Client: How does a binder cover a surface that mixes greasy side chains with charged ones? This site on UPF0145 protein BF0270, from Bacteroides fragilis, has a phenylalanine-rich helix and strands bearing both hydrophobic and acidic residues.

The target: MLLATTPIIEGKRITTYYGIVSGETIIGANVFRDFFASIRDIVGGRSGSYEEVLREAKDTALKEMSEQARQMGANAVIGVDLDYETVGGSGSMLMVTASGTAVFLE

My starting minibinder, 90 residues long: GPKKRVHKPTIADFAENRREFKRLMRAAFKRITRESMALARRIYDELAAANGGYVSPEELDRTGAALFERMQARMRAATDRLLAEARRFP

Co-folded model of the target and the binder:
């Protein structure tokens, strides 16, 4: 599966448009555990490298988007974009969304 | 009567459709998160009441993991629905 941020690929022709494809990943697996700890007045721990977690979330979202495109019969996704949305007072949860347009290139 | 048009999707139509999809995705994420936190509080109160005010760390870990899995499943379902809607060309 070819992924491109551009709307065209030099030397290739788009023969079919399949439509929008998307994958999403939510970071924040400990959000509920931390919430429960706050109710019990227990000091919660935070750990881990945000860079590695974010990179893996991005890769997962792109992989899910690509698999969706493959299932539609596409061999490429054009106009690929990543979107980040946070929820919670301290940004305790983050959604990474990959989206693009599934096409067939010849 | 309503206007009827034969309309081929353009690059601009795909861009507008993607903006709307992203807006709806962000809204769904905010709503599902808010509802999931409310559910988490209700479940905690029920567990505490059933156990005389004490809930073990193991039970809270298990409950938190289940809540996160539920939230992810809800978000996936919302994404699938929004993708289906977005694939209807105007």
């Amino acid at each position: 599966m070819l992924l491109a941020t551009t709307p065209i690929i030099e030397g290739k022709r788009i023969t079919t448009y399949y439509g929008i494809v998307s994958g999403e990943t939510i970071i924040g697996a400990n959000v509920f555990r931390d919430f429960f700890a706050s109710i019990r007045d227990i000091v919660g721990g935070r750990s881990g490298s945000y860079e590695e977690v974010l990179r893996e979330a991005k890769d997962t979202a792109l992989k899910e988007m690509s698999e969706q495109a493959r299932q539609m019969g596409a061999n490429a996704v054009i106009g690929v974009d990543l979107d980040y949305e946070t929820v919670g007072g301290s940004g305790s949860m983050l959604m990474v969304t990959a989206s693009g347009t599934a096409v067939f290139l010849e | 009567g309503p206007k009827k048009r034969v309309h081929k999707p353009t690059i601009a139509d795909f861009a507008e459709n993607r903006r709307e999809f992203k807006r709806l995705m962000r809204a769904a994420f905010k709503r599902i998160t808010r509802e999931s936190m409310a559910l988490a509080r209700r479940i905690y109160d029920e567990l505490a009441a059933a156990n005389g005010g004490y809930v073990s760390p193991e039970e809270l870990d298990r409950t938190g993991a289940a809540l996160f899995e539920r939230m992810q499943a809800r978000m996936r379902a919302a994404t699938d629905r929004l993708l289906a809607e977005a694939r209807r060309f105007p």

Consultant: It lays two helices across the site, which need to bury the hydrophobic groups while leaving the charges with partners or water. All structures and binding outcomes here are computed, not measured.

Client: Is the serine 36 to leucine mutant predicted to bind worse than the start?

Consultant: No, they're comparable. Either side chain rests against the target's Phe32, so the extra hydrophobic bulk finds no new partner. Serine stays.

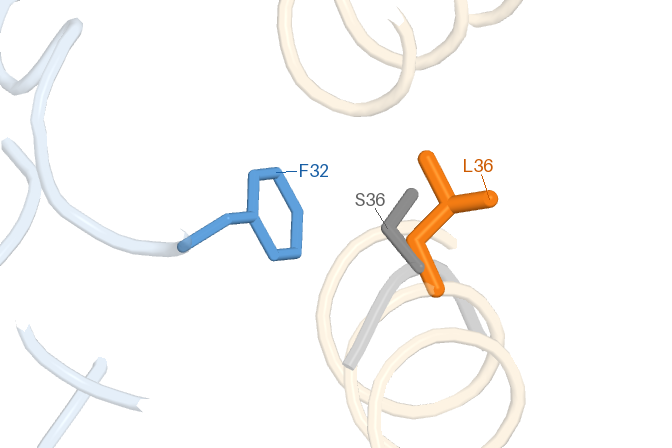
Serine 36 to leucine beside target Phe32, with the old side chain gray, the new one orange and target residues blue. The close-ups each come from a single predicted structure, whose polar contacts are dashed; the text counts only contacts that most of the models share.

Client: Is arginine 18 to histidine an upgrade?

Consultant: Yes, a predicted upgrade, and it becomes the best design so far. Both residues touch target Ile20 and Gly100, but histidine trades a hydrogen bond to the Gly79 backbone for one to Ser99. The compact ring may fit this stretch of strand more easily.

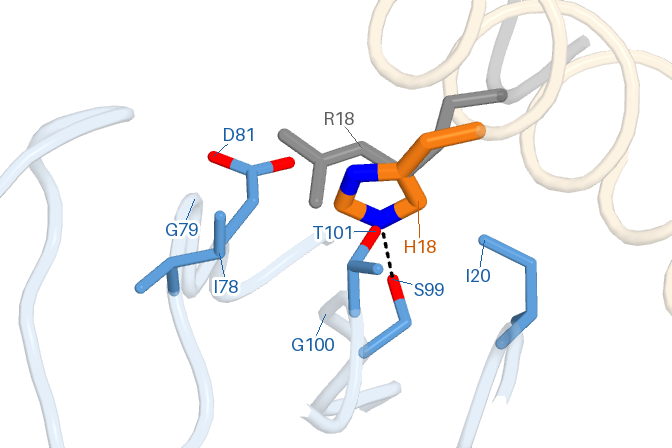
Arginine 18 to histidine, with target Ile20, Gly79, Ser99 and Gly100.

Client: Does lysine 22 to arginine cost us anything?

Consultant: No cost; predicted binding holds. Arginine keeps the salt bridge to target Asp81 and adds Asp83, while some hydrophobic contacts lapse elsewhere. An added charge pair need not bring a net gain, and lysine stays.

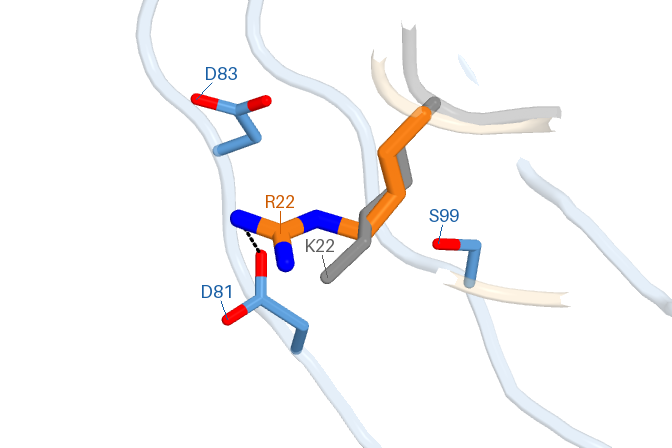
Lysine 22 to arginine, with target Asp81, Asp83 and Ser99.

Client: I'm deciding whether to order glycine 64 to methionine. Does it bind better or worse?

Consultant: Neither, it's predicted to be about the same. Glycine only grazes the target helix, whereas methionine lies against its Phe32, Arg33 and Phe36. Binder Ser36 and Ala40 lose touch with that Phe32, perhaps cancelling the benefit. Glycine stays.

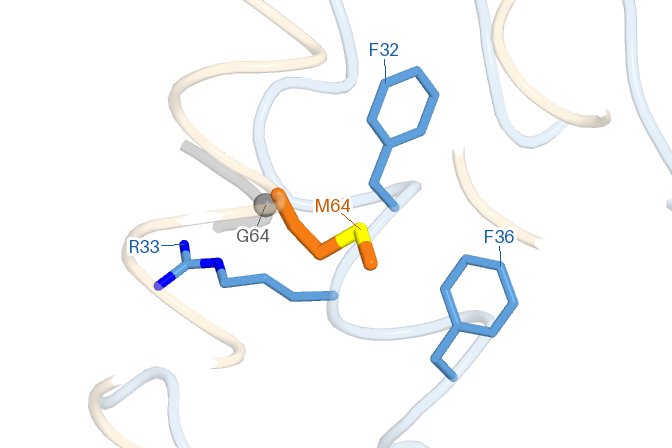
Glycine 64 to methionine, with target Phe32, Arg33 and Phe36.

Client: Is binding lost with methionine 75 to tryptophan?

Consultant: No, it's preserved in the prediction. The ring keeps methionine's contacts with target Ile26 and Met95 and also reaches Val87. This patch seems to accept bulk without rewarding it, so methionine remains.

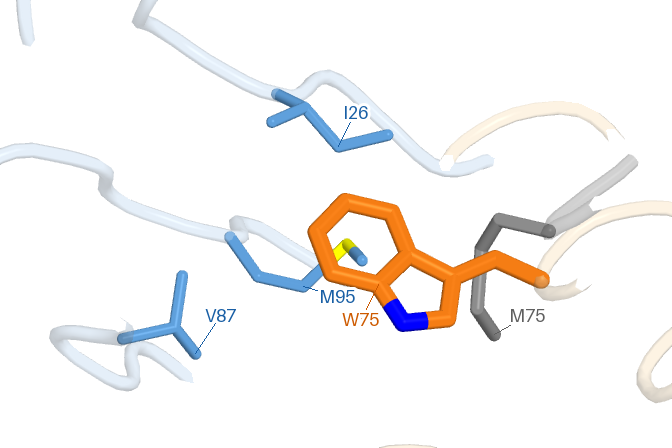
Methionine 75 to tryptophan, with target Ile26, Val87 and Met95.

Client: Does binding survive changing phenylalanine 14, histidine 18, lysine 22 and lysine 30 all to arginine?

Consultant: Yes, and it's predicted to improve slightly, so all four carry forward. Positions 14, 22 and 30 keep their respective target partners, Tyr17, Asp81 and Glu85. The restored Arg18 gives up target Ser99 and hydrogen bonds to Thr101 and the Gly79 backbone. No single edit can take the credit, but histidine is evidently dispensable in this company.

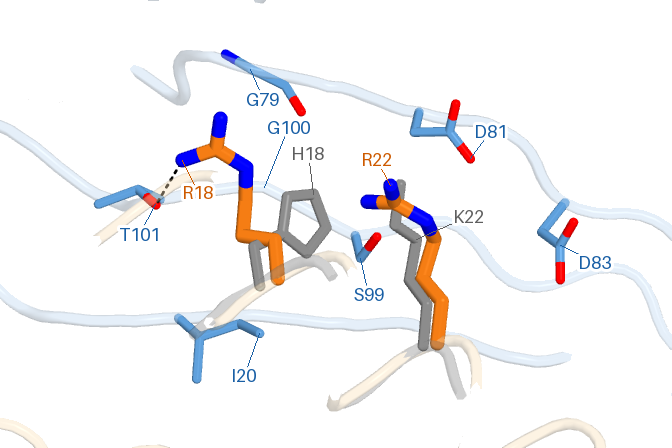
Histidine 18 and lysine 22 to arginine, with target Gly79, Asp81, Ser99 and Thr101.

Client: Is the mutant with threonine 33 to leucine, serine 36 to phenylalanine and phenylalanine 68 to isoleucine worse at binding?

Consultant: Yes, predicted to be far worse, and it's dropped. Previously, Thr33 meets target Val87 and Met93, Ser36 meets target Phe32, and Phe68 spans target Ile26, Gly28, Ala29 and Phe32. The mutant cannot be placed reliably, so its contacts are unknown. Crowding and the loss of the ring at 68 are both plausible causes.

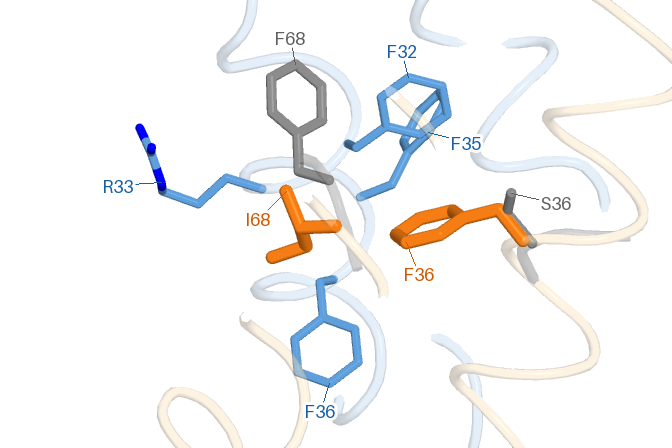
Phenylalanine 68 to isoleucine and serine 36 to phenylalanine near target Phe32, Phe35 and Phe36, with the old binder overlaid on the new pose.

Client: Is phenylalanine 21 to tyrosine an upgrade over the best design so far?

Consultant: No, it's a predicted downgrade. Either ring sits on target Ile20, Ser22 and Ser99, and tyrosine adds a hydrogen bond to Ser22. That bond may not repay stripping water from the hydroxyl, and binder Leu83 and Arg87 also lose some packing. Phenylalanine stays.

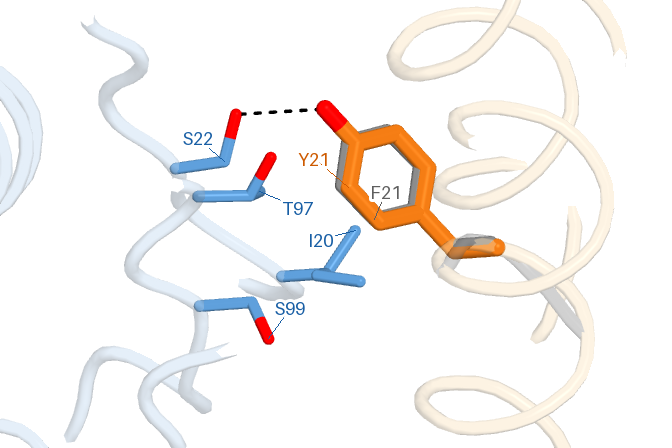
Phenylalanine 21 to tyrosine, with target Ile20, Ser22 and Ser99.

Client: Do isoleucine 11 to alanine, methionine 25 to arginine and phenylalanine 29 to tryptophan together cost us anything?

Consultant: No, modelled binding holds. Ala11 lets go of target Pro7, and Arg25 exchanges target Glu24 and Met95 for a hydrogen bond to Thr97. Trp29 keeps target Glu85, Val87 and Met95 but loses Ile26, Met93 and Leu94. Gains and losses may balance; none of these edits is kept.

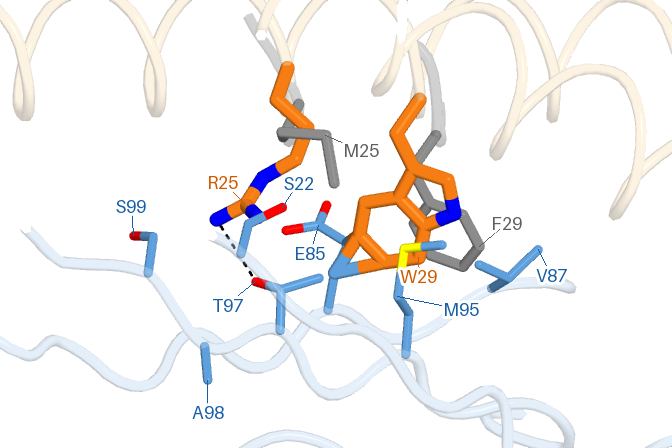
Phenylalanine 29 to tryptophan and methionine 25 to arginine, with target Glu85, Val87, Met95 and Thr97.

Client: Suppose I order isoleucine 11 to alanine, arginine 14 to phenylalanine, arginine 22 to lysine and tyrosine 44 to leucine. Better or worse?

Consultant: Worse; predicted binding drops sharply, so it's set aside. Leu44 still touches target Phe36 and Ile39 and adds Phe35, but loses tyrosine's contact with Arg40. Ala11 only brushes the target, while positions 14 and 22 retain target Tyr17 and Asp81. Those three residues appear in earlier designs without such a fall, which makes position 44 the suspect, though it isn't isolated.

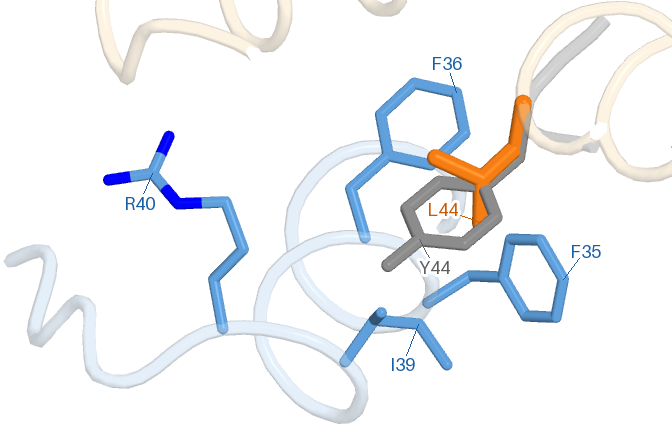
Tyrosine 44 to leucine, with target Phe35, Phe36, Ile39 and Arg40.

Client: Is binding lost with alanine 40 to tryptophan?

Consultant: No, it's expected to be preserved. Alanine nestles among target Phe32, Phe35 and Phe36; tryptophan leaves Phe36, reaches Arg33 and hydrogen bonds to the Phe32 backbone. Binder Met37 and Tyr44 lose phenylalanine contacts, so the ring seems to gain at its neighbours' expense. Alanine stays.

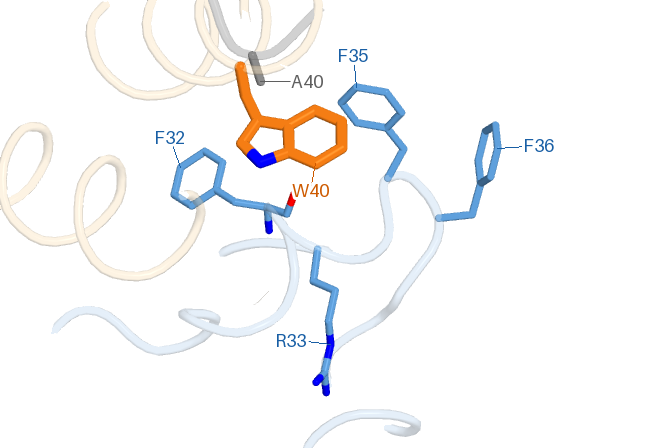
Alanine 40 to tryptophan, with target Phe32, Arg33, Phe35 and Phe36.

Client: Does binding come through glutamate 20 to arginine, methionine 25 to arginine and threonine 63 to valine intact?

Consultant: Yes, and the prediction improves slightly, making this the best design so far. Arg25 leaves target Met95, forms a salt bridge with Glu24, touches Thr97 and hydrogen bonds to the Ala98 backbone. Position 20 has no lasting contact either way, and position 63 stays on target Phe36. The new charge pair, absent from the earlier Arg25 mutant, may help, but the edits can't be separated.

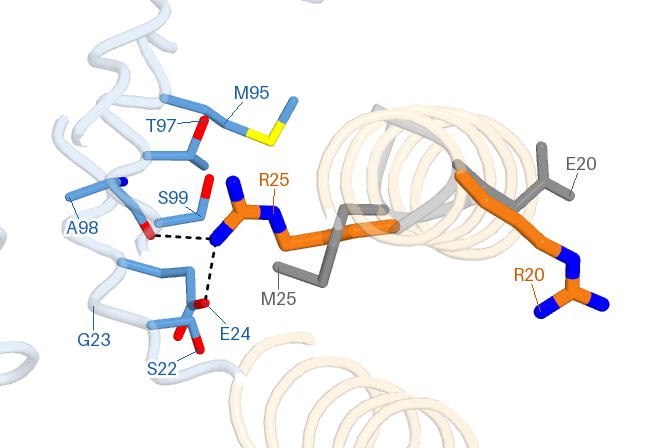
Methionine 25 and glutamate 20 to arginine, with target Glu24, Met95, Thr97 and Ala98.

Client: Is binding worse with phenylalanine 29 to tryptophan, arginine 62 to glutamate, glutamine 72 to lysine and threonine 79 to serine?

Consultant: Yes, it's predicted to be worse, and none is kept. Trp29 adds target Ile26 and Thr97 to Glu24 and Met95. Lys72 settles against target Ile26, Ser79 hydrogen bonds to target Glu24, and position 62 still has no steady partner. These local gains don't explain the decline, although binder Asn17, Arg18 and Phe21 lose contacts elsewhere.

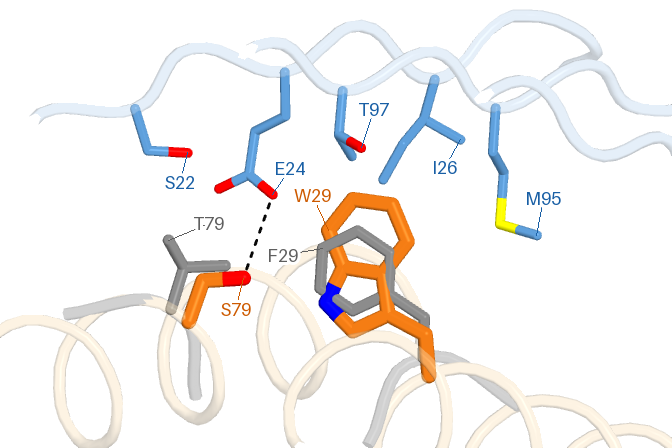
Phenylalanine 29 to tryptophan and threonine 79 to serine, with target Glu24, Ile26, Met95 and Thr97.

Client: Is phenylalanine 68 to tryptophan an upgrade?

Consultant: No, it's a sideways move in predicted binding. Tryptophan covers the same target patch of Ile26, Gly28, Ala29, Val31 and Phe32, and extends to Ile27 and Met93. Either aromatic ring appears sufficient, so phenylalanine remains.

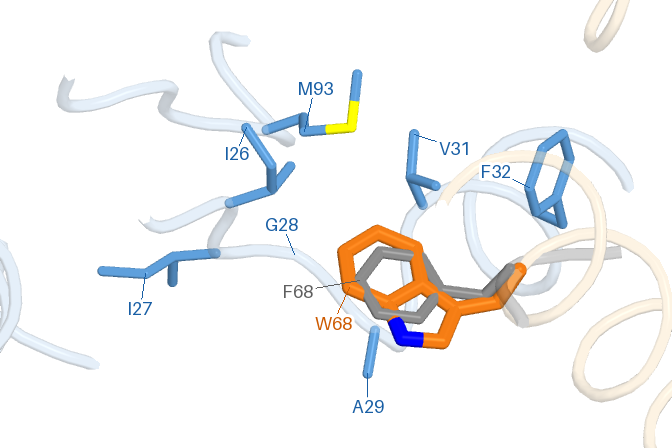
Phenylalanine 68 to tryptophan, with target Ile26, Gly28, Ala29, Phe32 and Met93.

Client: Is there a cost to combining arginine 22 to lysine, phenylalanine 29 to tryptophan and phenylalanine 89 to glutamine?

Consultant: Yes, a large loss of predicted binding, so we leave it. Lys22 keeps the bridge to target Asp81 and adds Asp83, Trp29 adds target Thr97, and neither residue at 89 engages the target steadily. Binder Asn17, Arg18 and Phe21 again lose contacts, hinting that tryptophan shifts the helix, but the contacts don't account for so large a drop.

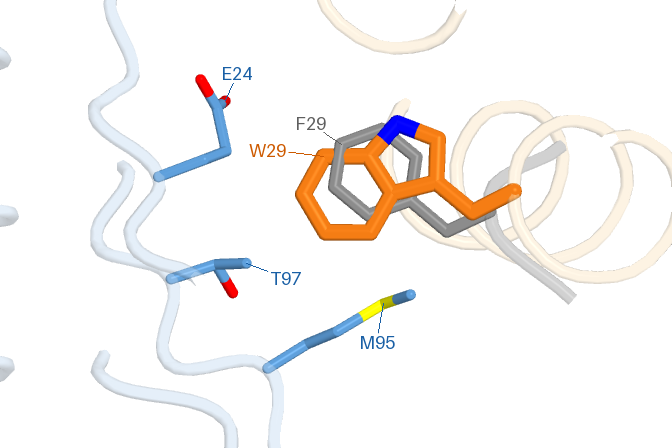
Phenylalanine 29 to tryptophan, with target Glu24, Met95 and Thr97.

Client: If I order leucine 67 to isoleucine, should I expect better or worse binding?

Consultant: Neither; expect about the same. Both isomers lean on target Phe32, which suggests that the position of the branch matters little here. Leucine stays.

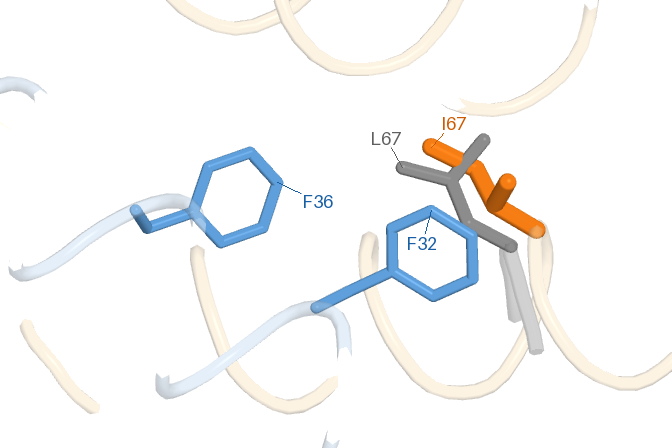
Leucine 67 to isoleucine, with target Phe32 and Phe36.

Client: Is binding lost with arginine 41 to isoleucine, leucine 60 to valine, glutamine 72 to valine and arginine 87 to isoleucine?

Consultant: Yes, predicted binding declines, and the edits are dropped. Arg87 hydrogen bonds to the target's Gln68 and Ile20 backbone and touches Met72; isoleucine does none of this. Ile41 also loses target Ile39, while Val60 adds target Arg33 and Val72 closes on target Ile26. Losing the polar anchor at 87 is a likely cause, though unproven.

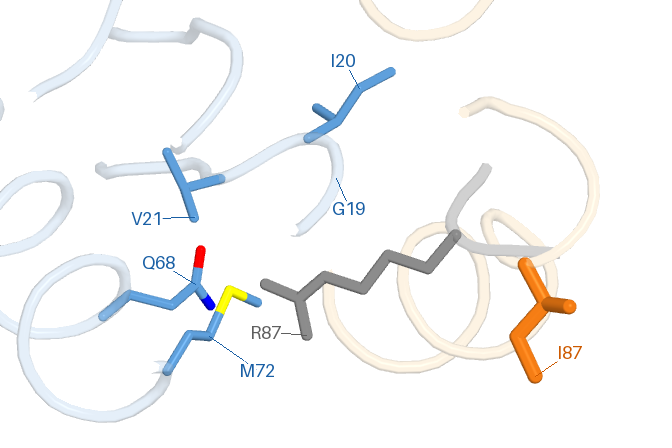
Arginine 87 to isoleucine, with target Ile20, Gln68 and Met72.

Client: Does binding survive phenylalanine 21 to threonine, phenylalanine 29 to leucine, arginine 41 to glutamine and phenylalanine 68 to threonine intact?

Consultant: No, it's predicted to weaken greatly, so none carries forward. Of their former target partners, Thr21 keeps only Ile20, Leu29 only Met95, Gln41 only Ile39 and Thr68 only Phe32. The smaller side chains probably leave hydrophobic surface uncovered across the site, though each one's share is unknown.

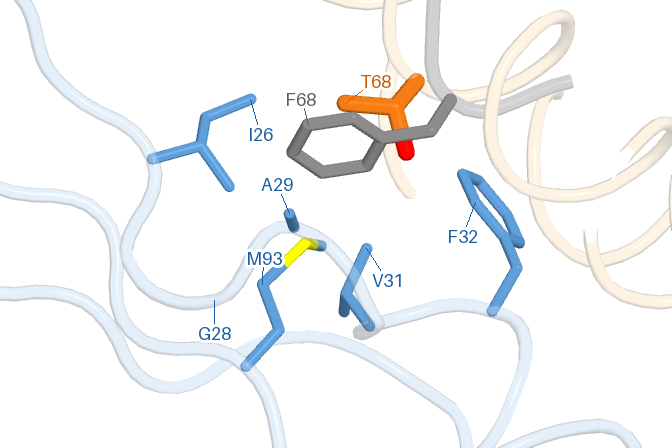
Phenylalanine 68 to threonine, with target Ile26, Gly28, Ala29, Val31 and Phe32.

Client: Which design ranks highest overall?

Consultant: The one that differs from the start by arginines at 14, 20, 22, 25 and 30 and valine at 63. It's predicted to bind far better than the start, with a confidently modelled interface.

Its sequence: GPKKRVHKPTIADRAENRRRFRRLRRAAFRRITRESMALARRIYDELAAANGGYVSPEELDRVGAALFERMQARMRAATDRLLAEARRFP

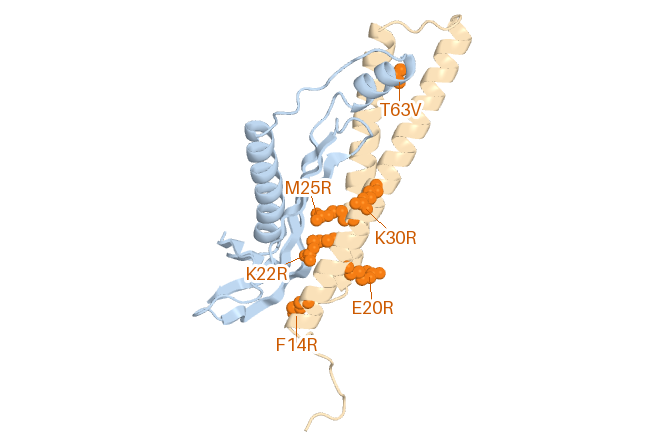
The whole final complex, with the target pale blue, the binder pale orange and side chains that differ from the start as orange spheres.

Client: So what does this target want from a binder?

Consultant: The predictions favor positive side chains along the acidic strands: binder positions 22, 25, 26 and 30 face target Asp81, Glu24, Asp83 and Glu85, respectively. They also favor hydrogen bonding from histidine or arginine at 18 and from arginine at 87.

For the hydrophobic surface, they favor phenylalanine at binder positions 21 and 29, either phenylalanine or tryptophan at 68, and tyrosine at 44, with Met37, Ala40, Leu60 and Leu67 around the target's helical phenylalanines. Extra bulk at 36, 40, 64 or 75 can be tolerated without bringing a gain.

They argue against tyrosine at 21 and, less certainly because those edits come in groups, against tryptophan at 29, removing arginine at 87, or replacing the aromatics at 21, 29, 44 and 68 with smaller side chains.